Researcher: The target is a bacterial YdhG-like domain-containing protein, and the binder is a nanobody. Both chains are numbered sequentially.
Target sequence: MADDSDVTAFLATVPDAQRRADAERLCELAAEVTGAPPALWSGSIIGFGSHHYRYESGREGDTPAIGFSPRKAALVLYYLPDDESLRARLGSHTTGKGCVYVKRLADVDEEVLGELIRAAFQTRNVT
Starting nanobody, our first reference: QVQLVESGGGLVQPGGRLRLSCAASGFTYGPEEMQWYRQSPGTERELVAAIHTILGTTDYGDSVKGRFTISRDNAKTTVYLEMNSLKPEDTATYYCSASTERKTYWGRGTQVTVSS

Here is the predicted structure of the unmutated complex.
């Protein structure tokens, strides 16, 4: 599948082995929880599902329903729901500009993370 | 409260350059897309450029493609419009806007005048 090969190729470019391993595991978790295959968006965002938006102006486009990006300083997770209770139980993370930042996957509860991903996907995915 | 504050407008000669800035504040989760629009007297407001705050994808009005570049500061909710090869027809009030799934917010605008 072309999308899977693009994601695999992108993950291979992540220079830090620990970040790469965490990104691979997060990709597996998200695929398992959503039932959707990973796809590469904008060359650096691993996304699951699809969300269509249309603003008052008539401007429209698509985003992943949920996604993440392995960056130098952290894994950046996009579109996780604003669920204060679940986020409080997630483990070590920071937030900013609507994103959740996780330095190490070992620092978070994967079951709680899976719940957040599932909730985001169920709310946002178009089918 | 959401606020969008534009700066960087002014008077410039044809062929000149300007850089507009728009600082956004008051968003809990940040906007999904930020845009620049412009309006000249007697015309309708038109899209100049847009950037998606997560994906980084951009869109441009036909009349500015290749001359204008939208970008954003990853550390702040600030977007920029680099305007090169300015023409008299680029004269307008330039408005910053920011969209969420529920609403589009607008700044007060900054004037750009391109004249000899």
């Amino acid at each position: 599948m072309a999308d899977d090969s693009d994601v695999t190729a992108f993950l291979a470019t992540v220079p830090d082995a620990q970040r790469r391993a965490d990104a691979e595991r997060l990709c597996e978790l998200a695929a398992e929880v959503t039932g959707a295959p990973p796809a590469l968006w904008s060359g650096s965002i691993i996304g699951f599902g699809s969300h269509h938006y249309r603003y008052e102006s008539g401007r429209e486009g698509d985003t992943p329903a949920i996604g993440f990006s392995p960056r130098k300083a952290a894994l950046v997770l996009y579109y996780l729901p604003d669920d204060e209770s679940l986020r409080a139980r997630l483990g070590s993370h920071t937030t900013g500009k609507g994103c959740v930042y996780v330095k190490r996957l070992a620092d978070v509860d994967e079951e709680v993370l899976g719940e957040l991903i599932r909730a985001a996907f169920q709310t946002r995915n178009v089918t | 409260q959401v606020q969008l504050v534009e700066s960087g407008g002014g008077l410039v000669q044809p062929g000149g350059r300007l850089r507009l800035s728009c600082a956004a504040s008051g968003f809990t989760y940040g906007p999904e897309e930020m845009q620049w629009y412009r309006q000249s007297p007697g015309t309708e407001r038109e899209l100049v450029a847009a950037i998606h705050t997560i994906l980084g994808t951009t869109d441009y009005g036909d009349s500015v493609k290749g001359r204008f570049t939208i970008s954003r500061d990853n550390a702040k909710t600030t977007v920029y419009l680099e305007m090169n090869s300015l023409k008299p027809e680029d004269t307008a009030t330039y408005y910053c806007s920011a969209s969420t799934e529920r609403k589009t917010y607008w700044g007060r605008g900054t004037q750009v005048t391109v004249s000899s």

Modeller: The structures, and whether each change helps or hurts binding, are computed here; no experiment has confirmed them.

Researcher: Start in CDR2. If we make I54L, do we lose affinity?

Modeller: Yes, predicted affinity falls, plainly though not drastically. In the reference, I54 packs against the target's Y78 and Y79. L54 keeps both tyrosines and adds I45, so the contact list doesn't explain the loss. Leucine is as greasy as isoleucine but branches differently, so shape may be what matters. The reference stays as it is.

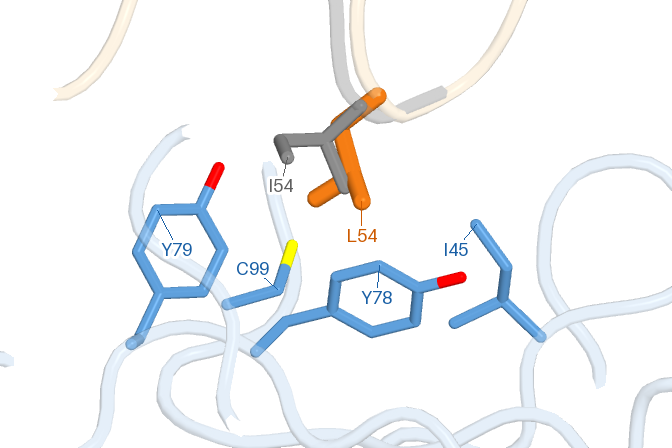
Close-up of I54L with target residues I45, Y78, Y79 and C99; the old side chain is gray, the new one orange and the target's residues blue. Each close-up shows one of several predicted models, with close polar atoms joined by dashes; the text follows the consensus of the predictions, so the two can differ.

Researcher: Now CDR3. How's binding affected by K103H?

Modeller: It isn't, really; the mutant is predicted to bind about as well as the reference. K103 makes only marginal contact with the target's E56, whereas H103 packs against E56 and hydrogen-bonds to it. The backbone of the binder's A75 also picks up a hydrogen bond to the target's K97. None of this shows up as predicted affinity, perhaps because E56 offers little to gain. We don't carry K103H forward.

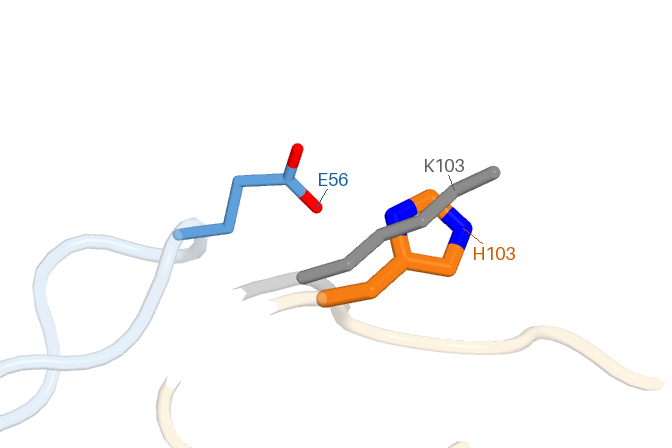
Close-up of K103H with target residue E56.

Researcher: E32 sits in CDR1. Is the E32V variant a stronger binder than the reference?

Modeller: No, it's predicted to be far weaker. E32 hydrogen-bonds to the target's Y55. Valine's side chain can't form a hydrogen bond, which probably contributes to the loss. With V32 the model no longer settles on a binding pose it can trust, so there are no new contacts to interpret. The reference keeps E32.

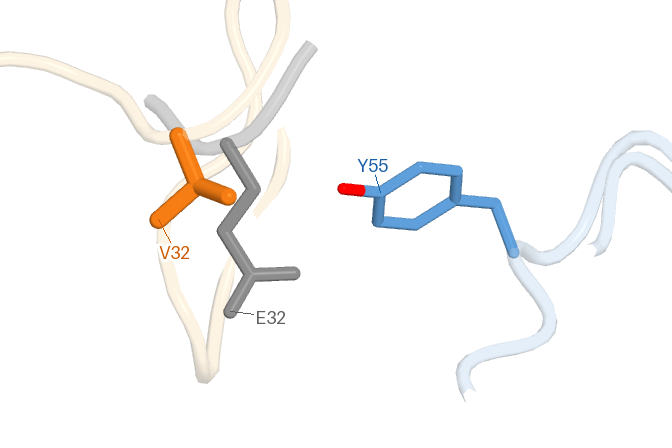
Close-up of E32V with target residue Y55.

Researcher: Back to CDR3. If we make T100A, do we lose affinity?

Modeller: No, we're predicted to gain it, and T100A becomes part of the reference. The contacts at position 100 don't say why: threonine and alanine alike only graze the target's Y55. The differences are next door in CDR1, where E32 now packs on the target's Y53 and E33 hydrogen-bonds to Y53, while E33 gives up its packing on Y55. The smaller side chain may let those glutamates settle differently, but that's a guess.

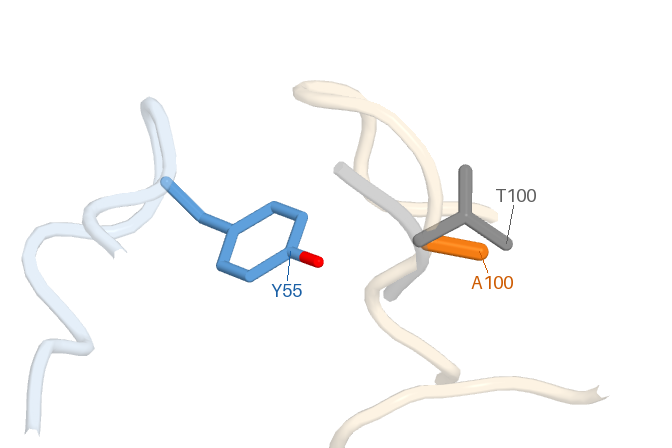
Close-up of T100A with target residue Y55.

Researcher: With T100A in place, how's binding affected by L55F in CDR2?

Modeller: Negatively, and by a wide margin in the prediction. L55 packs on the target's W41 and T63, and its backbone hydrogen-bonds to S42. F55 still packs on W41 and adds S42, I45 and P64, but loses T63 and that backbone hydrogen bond. Phenylalanine is bulkier, so it may not fit without disturbing the loop. L55 stays in the reference.

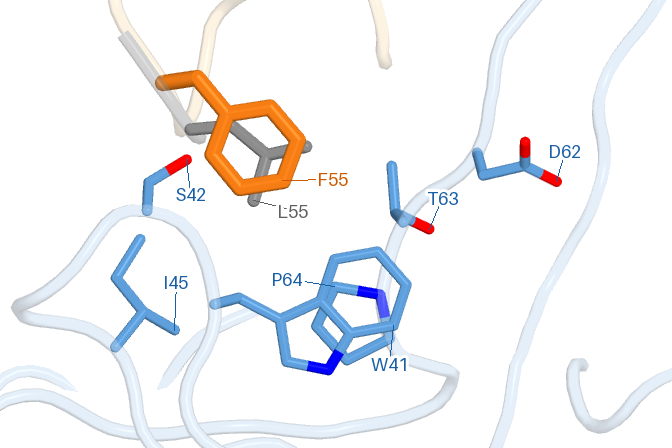
Close-up of L55F with target residues W41, S42, I45, D62, T63 and P64.

Researcher: The reference has changed since we looked at E32. Is the E32V variant a stronger binder than this one?

Modeller: No, it's again predicted to be far weaker. In this reference E32 packs on the target's Y53 and hydrogen-bonds to Y79. Once more, V32 leaves the model without a trustworthy pose. The glutamate's partners differ from before, but valine can't replace a hydrogen bond to either tyrosine. The reference is unchanged.

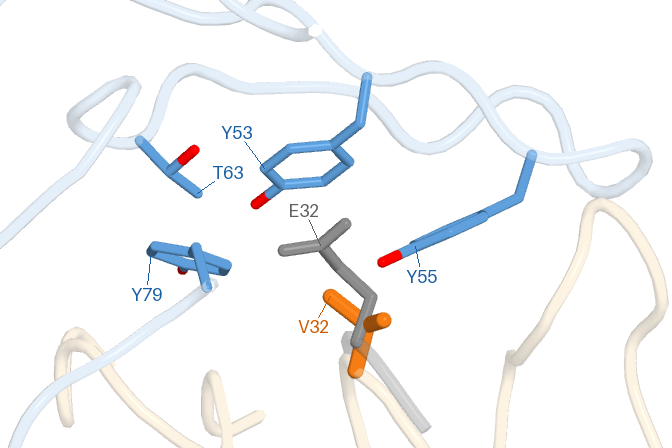
Close-up of E32V, made on the T100A background, with target residues Y53, Y55, T63 and Y79.

Researcher: Its neighbour, then. If we make E33Q, do we lose affinity?

Modeller: Yes, predicted affinity drops sharply. E33 forms a salt bridge with the target's R59 and a hydrogen bond to Y53. Glutamine is nearly the same size and still polar, but it has no charge, so the lost salt bridge is the likeliest reason. The model finds no dependable pose for Q33, and E33 stays.

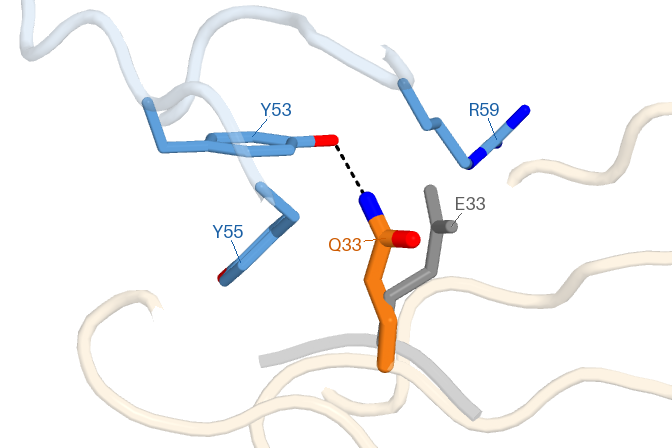
Close-up of E33Q with target residues Y53, Y55 and R59.

Researcher: Position 54 again, with a large aromatic. How's binding affected by I54W?

Modeller: Negatively, and the predicted loss is large. I54 packs on the target's Y78 and Y79. W54 keeps Y78, reaches I45 and P64, and loses Y79. Tryptophan is much larger than isoleucine, so it may be too big for this spot, even though it touches more residues. The reference keeps I54.

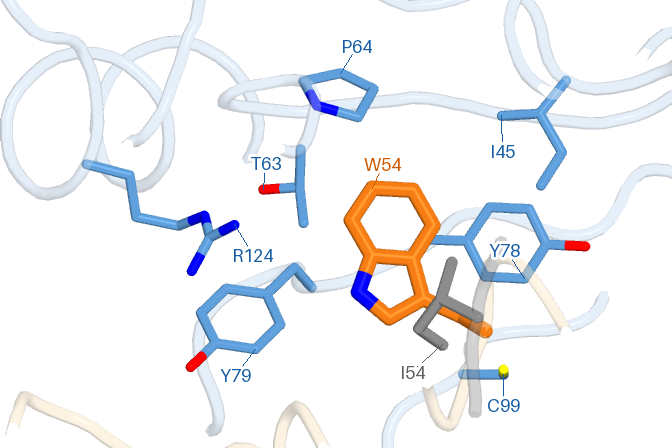
Close-up of I54W with target residues I45, T63, P64, Y78, Y79, C99 and R124.

Researcher: Is the E33N variant a stronger binder than the reference?

Modeller: No, it's predicted to be far weaker. N33 keeps the hydrogen bond to the target's Y53 and packs on Y55, but the salt bridge with R59 is gone. Around it, the binder's A50 gains packing on R59, while D59 loses its packing there and E32 loses Y53. Asparagine is shorter than glutamate and uncharged, so the hydrogen bond alone doesn't seem to be enough. E33 stays.

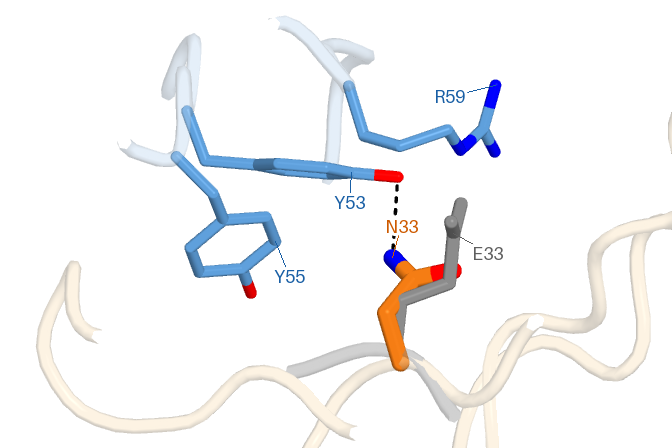
Close-up of E33N with target residues Y53, Y55 and R59.

Researcher: H52 is in CDR2. If we make H52D, do we lose affinity?

Modeller: Yes, a large loss is predicted. H52 packs on the target's Y53, while D52 only skims Y53 and T63. The binder's E33 also loses its hydrogen bond to Y53. Aspartate is small, charged and not aromatic, which probably makes it a poor packing partner for a tyrosine. The reference keeps H52.

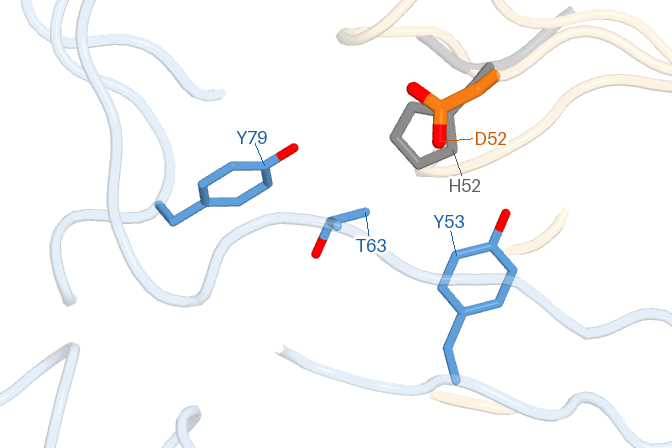
Close-up of H52D with target residues Y53, T63 and Y79.

Researcher: In CDR3, how's binding affected by S99D?

Modeller: Positively, according to the prediction, so the reference now carries S99D as well as T100A. S99 packs on the target's Y55. D99 keeps that contact and adds a hydrogen bond to S57. Nearby, the binder's T104 side chain hydrogen-bonds to the backbone of S57, and E33 gains packing on Y53. Aspartate's longer, more polar side chain plausibly accounts for the new bond to S57.

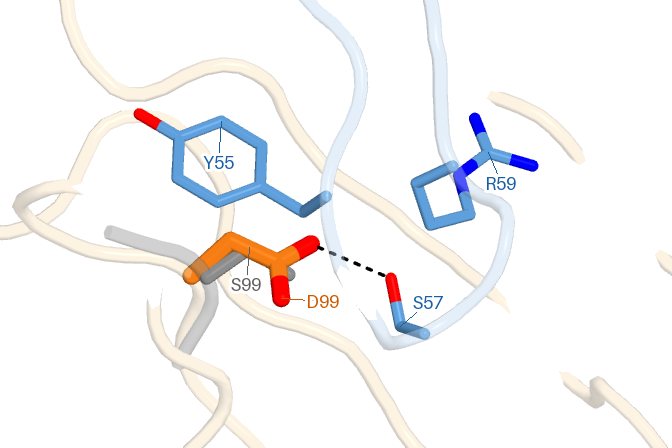
Close-up of S99D with target residues Y55, S57 and R59.

Researcher: Is the E33R variant a stronger binder than this new reference?

Modeller: No, it's predicted to be far weaker. E33 now packs on the target's Y53 and R59, hydrogen-bonds to Y53 and keeps its salt bridge with R59. Arginine puts a positive charge where the target already has one, so repulsion is the likely problem. The model gives no reliable pose for R33, and the reference is unchanged.

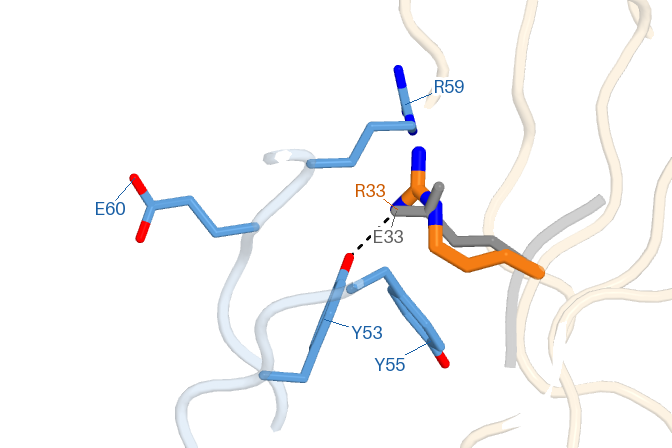
Close-up of E33R with target residues Y53, Y55, R59 and E60.

Researcher: If we make L55K, do we lose affinity?

Modeller: Yes, by a large margin in the prediction. L55 packs on the target's W41 and T63, with its backbone hydrogen-bonded to S42. Lysine swaps a greasy side chain for a charged one, which probably suits the surface of W41 poorly. K55 gets no pose worth interpreting. L55 stays.

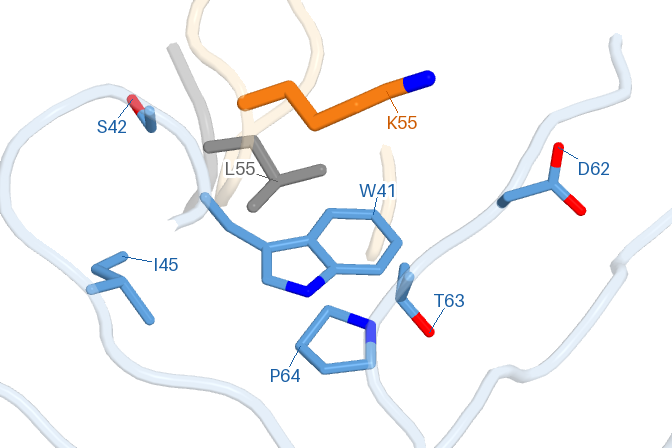
Close-up of L55K with target residues W41, S42, I45, D62, T63 and P64.

Researcher: Y29 is in CDR1. How's binding affected by Y29K?

Modeller: Negatively, with a large predicted loss. Y29 hydrogen-bonds to the target's D82 and packs on D82 and G98. K29 drops all of that and just brushes K97. Other contacts shift too: E33 gains Y55, I54 gains G98 and L55 gains I45, but E32 loses Y53 and its hydrogen bond to Y79, and E33 loses its packing on Y53. Lysine lacks tyrosine's aromatic ring, and its opposite charge to D82 doesn't make up for that here. Y29 remains in the reference.

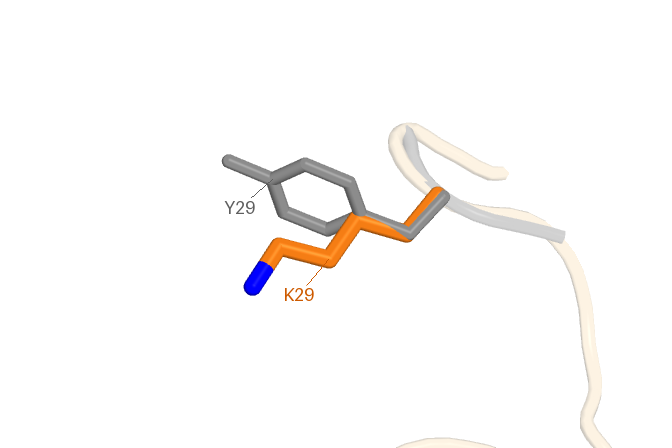
Close-up of Y29K, with the old binder laid onto the new pose; no target residue is close enough to be drawn.

Researcher: Is the E32L variant a stronger binder than the reference?

Modeller: No, it's predicted to be far weaker. E32 packs on the target's Y53 and Y55 and hydrogen-bonds to Y55 and Y79. L32 keeps only the packing on Y55, and E33 loses its contacts with Y53. Leucine is close to glutamate in size but can't hydrogen-bond through its side chain, the likely weakness. E32 stays.

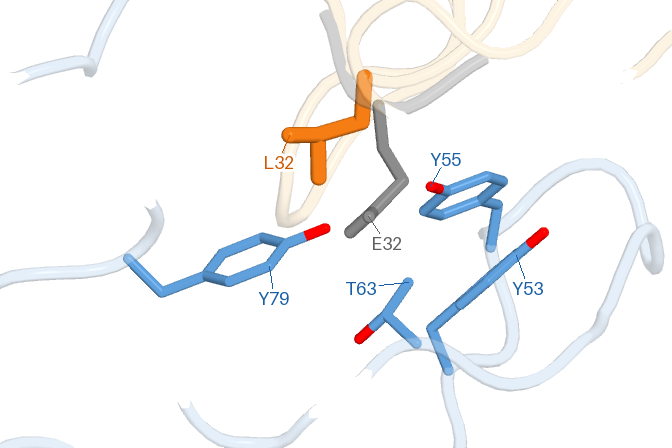
Close-up of E32L with target residues Y53, Y55, T63 and Y79.

Researcher: If we make K103Y, do we lose affinity?

Modeller: No, predicted affinity is kept. K103 makes slight contact with the target's Y55 and E56, and Y103 makes slight contact with Y55 alone. With so little contact either way, a neutral result is unsurprising. The reference keeps K103.

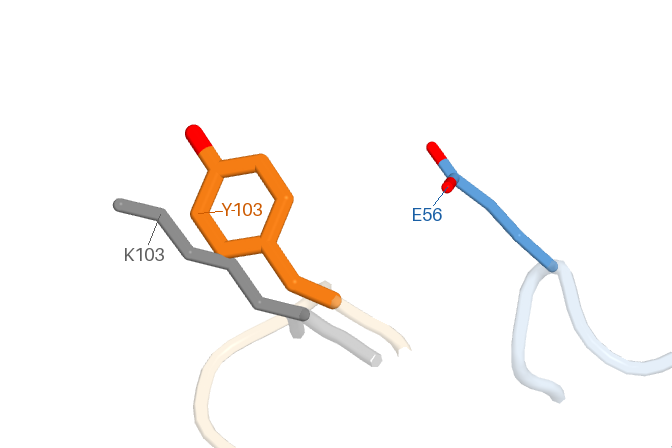
Close-up of K103Y with target residue E56.

Researcher: And how's binding affected by R102S?

Modeller: It isn't, really; the mutant is predicted to match the reference. R102 lightly touches the target's Y55 and E56, and S102 lightly touches only Y55. Losing arginine's size and charge costs nothing visible, so this side chain probably contributes little. R102 stays.

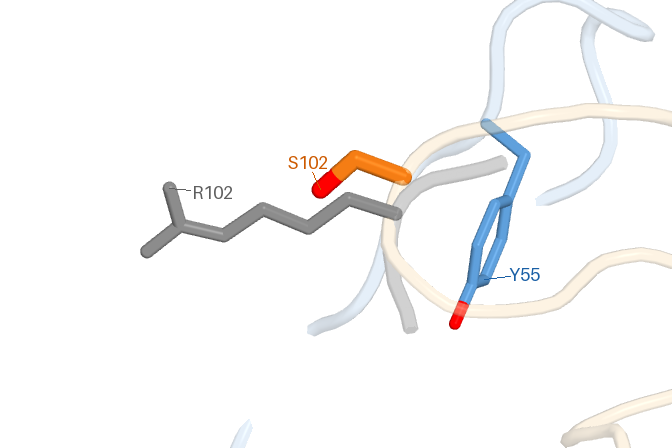
Close-up of R102S with target residue Y55.

Researcher: Which design is best overall?

Modeller: The one with T100A + S99D, predicted to bind better than the starting nanobody.
Final design: QVQLVESGGGLVQPGGRLRLSCAASGFTYGPEEMQWYRQSPGTERELVAAIHTILGTTDYGDSVKGRFTISRDNAKTTVYLEMNSLKPEDTATYYCSADAERKTYWGRGTQVTVSS

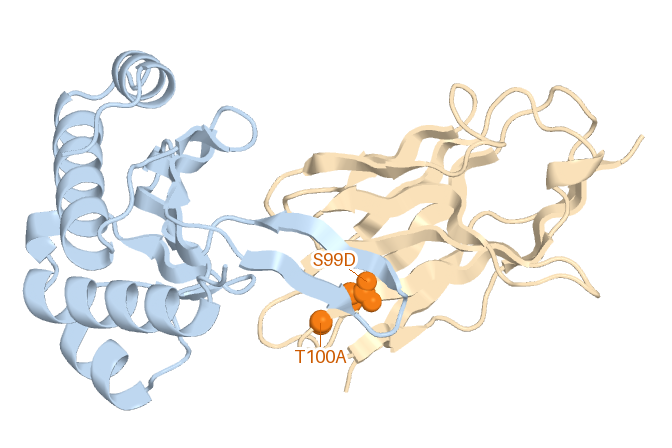
The whole final complex, with the target pale blue, the binder pale orange and the side chains that differ from the start shown as orange spheres.

Researcher: So what does this target want from a binder?

Modeller: The predictions favor an acid at 33, facing the target's R59: glutamine, asparagine and arginine all cost a lot. The binder's D59 also forms a salt bridge with R59, but it's untested. At 32 they favor glutamate, which can hydrogen-bond to the target's tyrosines; valine and leucine both fail.

CDR2 needs a close fit. Keep leucine at 55, since both a bulkier aromatic and a charged side chain do badly. Keep isoleucine at 54, where leucine is worse and tryptophan far worse, so added greasy contact is no guarantee. Histidine at 52 and tyrosine at 29 look important too, though each was tested with only one replacement.

In CDR3, aspartate at 99 is favored, probably through S57, though it was tested only with T100A present. Alanine at 100 is favored for reasons the contacts leave open. Positions 102 and 103 tolerate change, so expect little from them. Above all, avoid removing the acids of CDR1 or forcing bulk or charge into the greasy part of CDR2.